Mutating a nanobody against a DUF306 domain-containing protein

The nanobody studied here is modelled against a surface of strands and neighbouring loops on a DUF306 domain-containing protein. The strands there carry mostly polar residues and glycines, while the loops add proline, methionine, threonine and basic side chains.

Target sequence: MKTIIFVMLFSVSALTACNMRKHDQSAQKLTGQWELNYITGPRIAFNGLYPNAKPIINFKENPEEINGNTSCNGFSCKLTIDGNKMTIAEPGPMTMRYCEGGGEKVFLDMLKKVNAYEVKENTLTMLQGDLPLMRFTKK

Starting nanobody: QVQLQESGGGLVQAGGSLRLSCAASGNISSIYGMGWYRQAPGKEREFVAGIQRGITEYADSVKGRFTISRDNAKNTVYLQMNSLKPEDTAVYYCAAYDMKTYEFYWGQGTQVTVSS

Predicted starting complex, target first:
């Protein structure tokens, strides 16, 4: 009886630690650089939006911001992650080159709509609810 | 790593001038652009001026009043702020953008206060 109670308390602590590690591993899968290969919305083909460079997002370990390139300008945004939920603030810093083609605006506008993500192998999908907004391939 | 050190902030009356400096040091070989951002109390950080490979850009609110320049030999950027207004009151941050890592580096900020 006393031994069973001690084992039950130890098991509860183990489950709590397991959940915390699962959360860390989920966010850890984001770490690295990701290149955009799909974006929903405009009726312009992907290569029409991004004919030269493609948007890139970089995540550090335990990220509180994303850093990247819009295909044209460098940018940084504050990032909030809670489980599979993801919120990306308006861009803070940006470099200020002249950009043709509208691909930068389309990308930044889409980032504002993101509220969730999933990582499967080398694919990052950013979603609004169940709607895939953007997909990235890990570099 | 890149370190940025700002100087030149202070208190000035409206219509006055200040010159901010930002010295960059450390591993600066992949730094593409440098610039100035500002943050007023209760507001988001906003772009002020930037310089990348000799090309300058300015926020509309400061065009004609502020001038950004760079001394490549000293790895230092300057912000000459003329005709200062009370709405220019903010903490001014120097920033540098790394083309290899896609990261921004920041100084600690320097306070500029423009009294009316």

All structures are predicted, and every binding outcome is computed from their interfaces rather than measured. Numbering runs sequentially along each chain, without an antibody scheme. Mutations are always in the binder, and each trial is compared with the baseline, the best design so far.

1. F104W enlarges an aromatic residue in CDR3, whose contacts are unknown because the starting design cannot be placed reliably on the target. Does this mutation weaken predicted binding? Yes, it does, and F104 stays. The variant has no reliable pose either, so contacts cannot explain the loss.

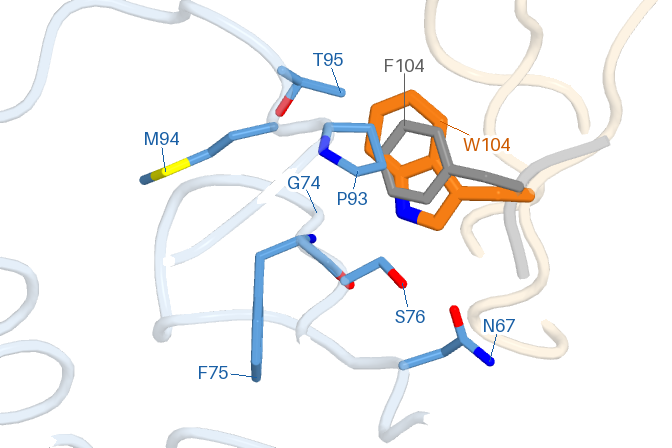
F104W is shown with the old side chain in gray, the new one in orange, and target residues including F75, P93 and M94 in blue. Throughout, dashed lines are the polar contacts of just the one model drawn; some don't hold up in repeat predictions, and the text doesn't count them.

2. G33Y+Y97F adds a ring in CDR1 and removes a hydroxyl in CDR3, at positions with no established contacts. Which way does predicted affinity move? Sharply upward, and this variant becomes the baseline. The binder now has a defined pose, with Y33 against target T95 and F97 against target G74 and T95. Glycine leaves the target's backbone exposed, which may suit a flat ring, but this trial cannot divide the credit between the mutations.

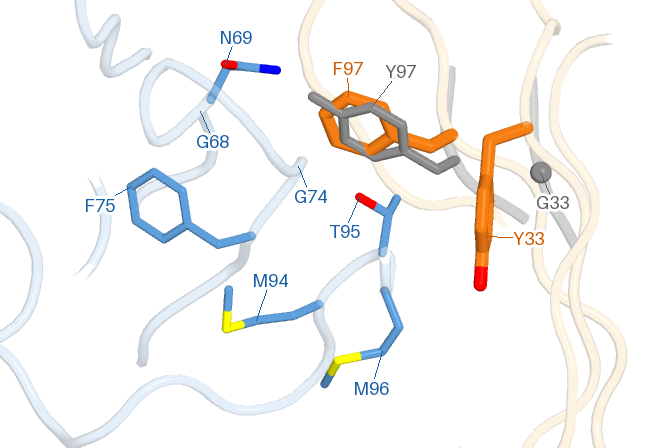
G33Y+Y97F is shown near target G74, T95 and M96.

3. F97I+F104Y alters two CDR3 rings: F97 rests on target G74 and T95, and F104 covers target G74, F75, S76, P93, M94 and T95. How does predicted binding compare with the baseline's? It is far weaker. The pose becomes uncertain, perhaps because isoleucine lacks a flat face, or because tyrosine brings a hydroxyl into a partly hydrophobic patch.

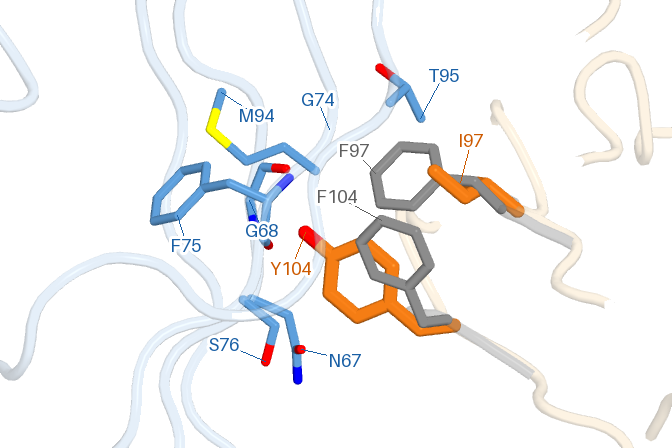
F97I+F104Y is overlaid on the earlier pose, near target G74, F75 and T95.

4. Y33G removes the CDR1 ring lying against target T95. True or false: is this variant predicted to be a weaker binder? True, and by a wide margin. It no longer docks convincingly, even with F97 present. This single reversion shows that Y33 matters in the model, probably by holding CDR1 against the target's loop.

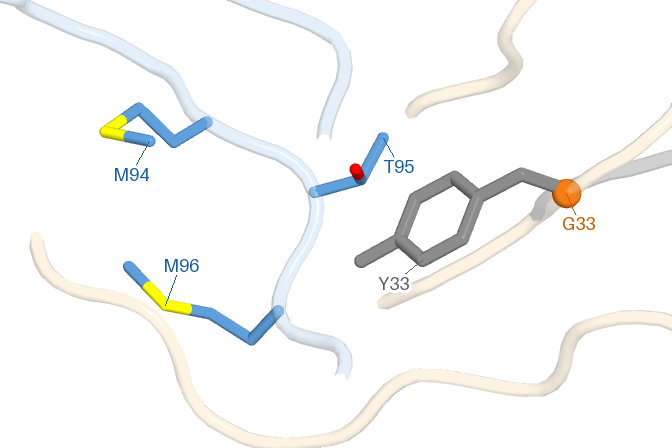
Y33G is overlaid on the earlier pose, beside target M94, T95 and M96.

5. Y33L+F104G replaces both the CDR1 ring on target T95 and the CDR3 ring spanning target G74–S76 and P93–T95. Is the predicted effect on binding a gain, a loss or neutral? A large loss, with no dependable pose. Glycine presumably leaves the space between strand and loop unfilled, although leucine's share of the damage is unknown.

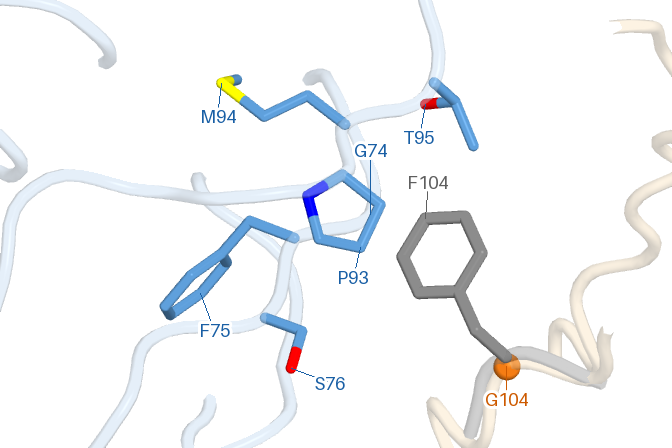
F104G is overlaid on the earlier pose, near target F75, P93 and M94.

6. E57M+F104Y changes a CDR2 glutamate touching target M96 and the ring covering target F75, P93 and their neighbours. Does predicted binding at least match the baseline's? No, it falls far short, and the new contacts cannot be assigned. F104Y also appeared in trial 3, which casts suspicion on the added hydroxyl, but neither trial isolates it.

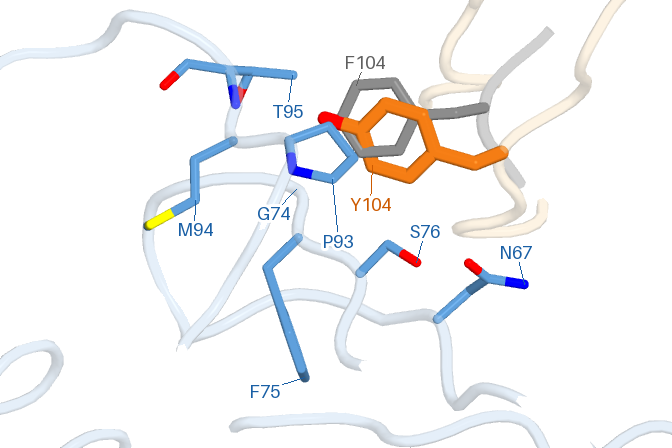
F104Y is shown with target F75, S76, P93 and M94.

7. T101S+F104I trims a CDR3 threonine that only grazes target Q33 and N58, and replaces the ring on target F75 and P93 with a branched chain. Is the result expected to bind more weakly? Yes, much more weakly, and it finds no clear position on the target. Since T101 contributes little contact, the missing ring is the likelier cause, though this is unproven.

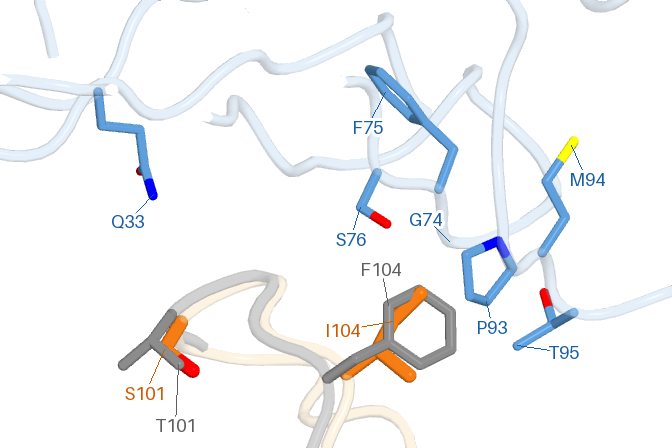
T101S+F104I is shown near target Q33, F75 and P93.

8. T101I+E103K changes the threonine brushing target Q33 and N58, along with a CDR3 glutamate that lies against target K60 and forms a salt bridge with it. In which direction does computed affinity go? Downward, so the baseline stands. I101 keeps the same faint contacts, but K103 puts a positive charge close to target K60. Trading attraction for repulsion probably explains the decline.

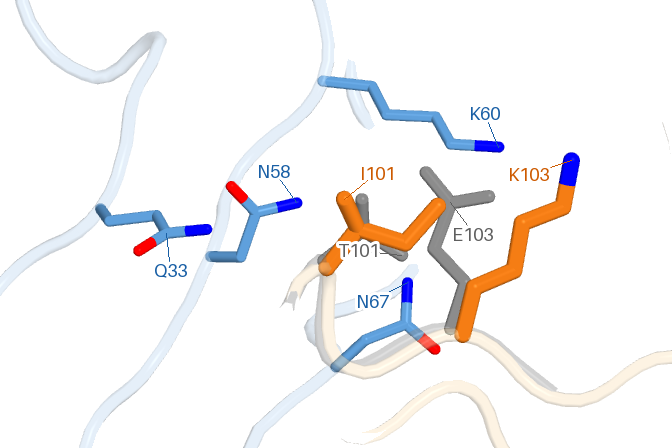
T101I+E103K is shown with target Q33, N58 and K60.

9. E57D+M99L shortens the CDR2 acid touching target M96 and replaces a CDR3 methionine that has no consistent target contact. How does this variant bind in the model, relative to the baseline? More tightly, and both mutations are carried forward. D57 still touches target M96, and L99 still lacks a steady partner. Elsewhere, binder Y33 reaches target M96, binder Q52 hydrogen-bonds to that methionine's backbone, and the backbone of binder T101 bonds to target N58. Lost are the hydrogen bonds from binder Y37 to the target M94 backbone and from the binder K100 backbone to target Q33, as well as binder F47's contact with target M96. The interface seems to settle into a better fit, which neither mutation can claim alone.

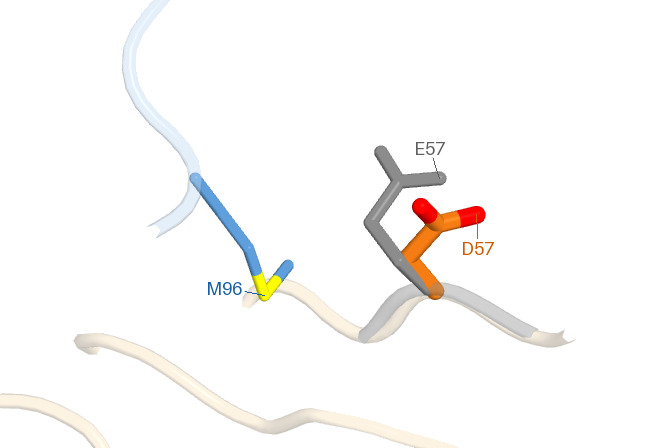
E57D is shown beside target M96, with the earlier binder overlaid on the variant's pose.

10. I51M+F104L changes a CDR2 residue that skims target M96, plus F104, which now sits on target F75, P93 and M94 and bonds through its backbone to target N67. Is it true or false that predicted binding weakens? True, it drops steeply, leaving no trustworthy pose. Leucine is hydrophobic but may not reproduce the ring's shape, and I51M could also disturb CDR2.

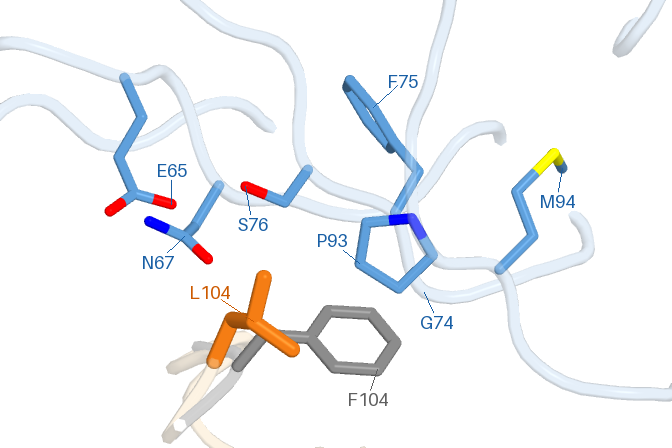
F104L is overlaid on the earlier pose, near target N67, F75 and P93.

11. Y102H+F104M replaces that same ring and CDR3's Y102, which contacts target I56, G68 and N69 and makes backbone hydrogen bonds with target N58 and G68. Would you call the predicted change in binding a gain, a loss or neutral? A heavy loss, and the binder's placement becomes doubtful. A smaller, more polar histidine and a flexible methionine may each pack less well than the rings they replace.

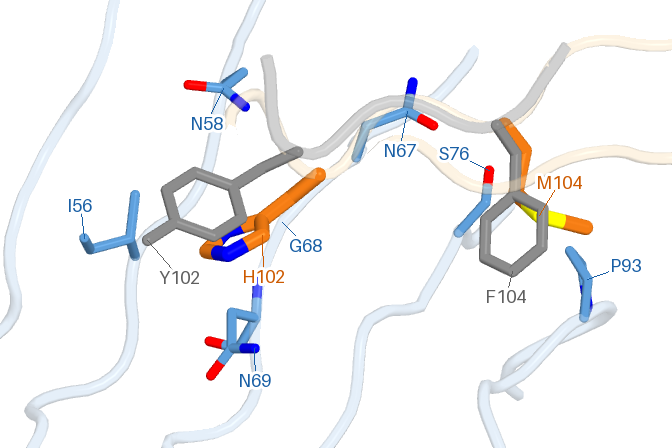
Y102H+F104M is overlaid on the earlier pose, near target I56, G68 and P93.

12. F97W+Y102V enlarges the ring on target G74 and T95 and shrinks the residue on target I56, G68 and N69. If you need predicted binding at least as good as the baseline's, does this variant clear the bar? Yes, it roughly matches the baseline, but does not replace it. W97 adds a contact with target G68, and binder E103 gains one with target K60. V102 touches target Q33 and G68 and keeps the backbone bond to N58, but loses I56, N69 and the bond to G68. Gains and losses may cancel, or both mutations may be nearly neutral.

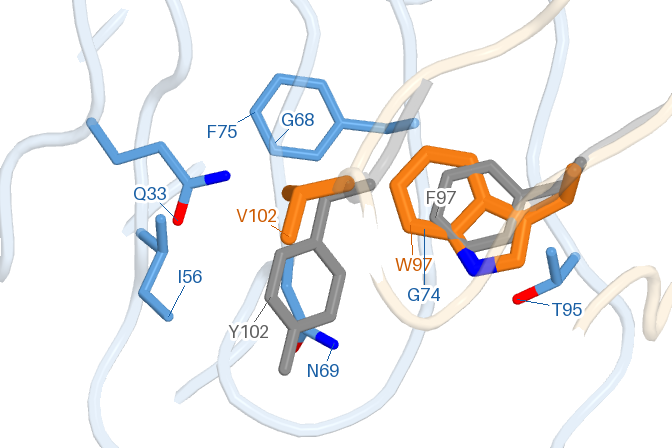
F97W+Y102V is shown with target I56, G68, G74 and T95.

13. Y102I puts a branched aliphatic chain in place of the ring on target I56, G68 and N69. Does it make the binder weaker in the model? Not weaker but far stronger, and it becomes the baseline. I102 fits against target I56, N58 and G68, keeping the backbone bond to N58 while giving up the one to G68. The backbone of binder T101 gains a bond to target Q33, and binder E103 comes to rest against target K60. Isoleucine may be compact enough to let CDR3 settle closer, yet long enough to reach target I56, which valine missed.

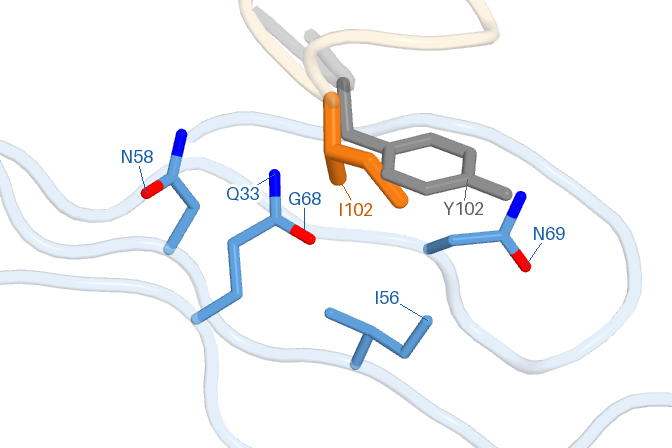
Y102I is shown with target I56, N58 and G68.

14. I102V+F104Q shortens the side chain on target I56, N58 and G68, and puts an amide in place of the ring on target F75, S76, P93 and M94. Where does predicted affinity go? A long way down, with no credible pose remaining. Polar glutamine probably suits this largely hydrophobic patch poorly, and valine may give up useful packing too.

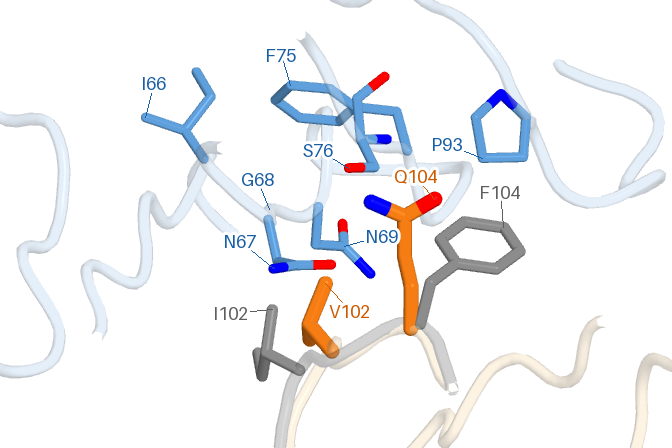
I102V+F104Q is overlaid on the earlier pose, near target G68, F75 and P93.

15. Y33R+F97V replaces the CDR1 ring on target T95 and M96 and the CDR3 ring on target G74 and T95. How is it expected to bind compared with the baseline? Far more weakly, and its contacts cannot be determined. A flexible, charged arginine and a short valine probably cannot cover target T95 as the two rings do, though their effects are not separated.

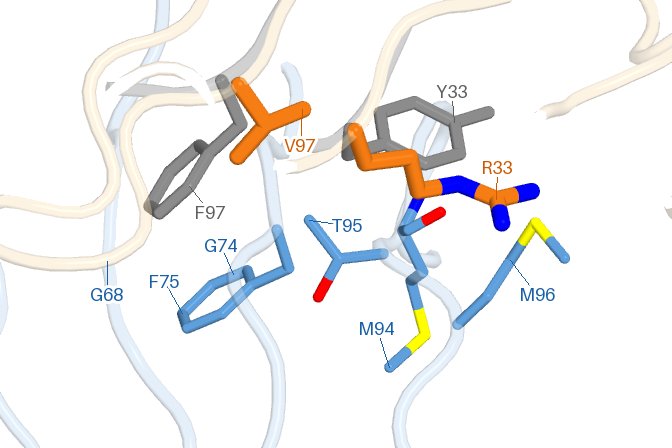
Y33R+F97V is overlaid on the earlier pose, near target G74, T95 and M96.

The best design comes from trial 13 and carries G33Y+E57D+Y97F+M99L+Y102I. Its interface is confidently modelled, and it is predicted to bind far better than the starting nanobody.

Final sequence: QVQLQESGGGLVQAGGSLRLSCAASGNISSIYYMGWYRQAPGKEREFVAGIQRGITDYADSVKGRFTISRDNAKNTVYLQMNSLKPEDTAVYYCAAFDLKTIEFYWGQGTQVTVSS

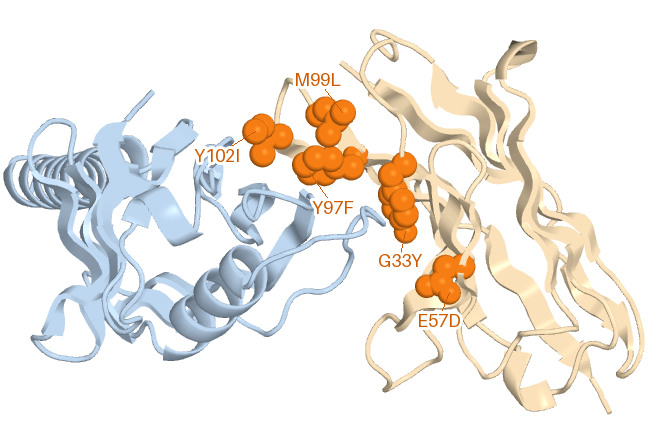
The whole final complex is shown with the target in pale blue, the binder in pale orange, and side chains that differ from the start as orange spheres.

On this target, the predictions favor aromatic rings at binder positions 33, 97 and 104. Y33 covers target T95 and M96, and F97 covers target G74 and T95, where tryptophan may also be tolerated. F104 bridges target F75 and S76 on a strand and P93 and M94 on a loop. Every variant that replaces it fares worse, although all but F104W carry a second mutation.

At binder position 102, the predictions favor isoleucine, a medium-sized hydrophobic side chain that meets target I56, N58 and G68. An acid at 103 pairs with target K60, while the CDR3 backbone hydrogen-bonds to target Q33, N58 and N67. Binder Q52 and D57 add support at target M96, as do framework residues Y37 and W106 at target P93.

The predictions argue against stripping away Y33 and, on evidence mostly from paired mutations, against replacing F104, putting a branched aliphatic residue at 97, or placing a positive charge at 103.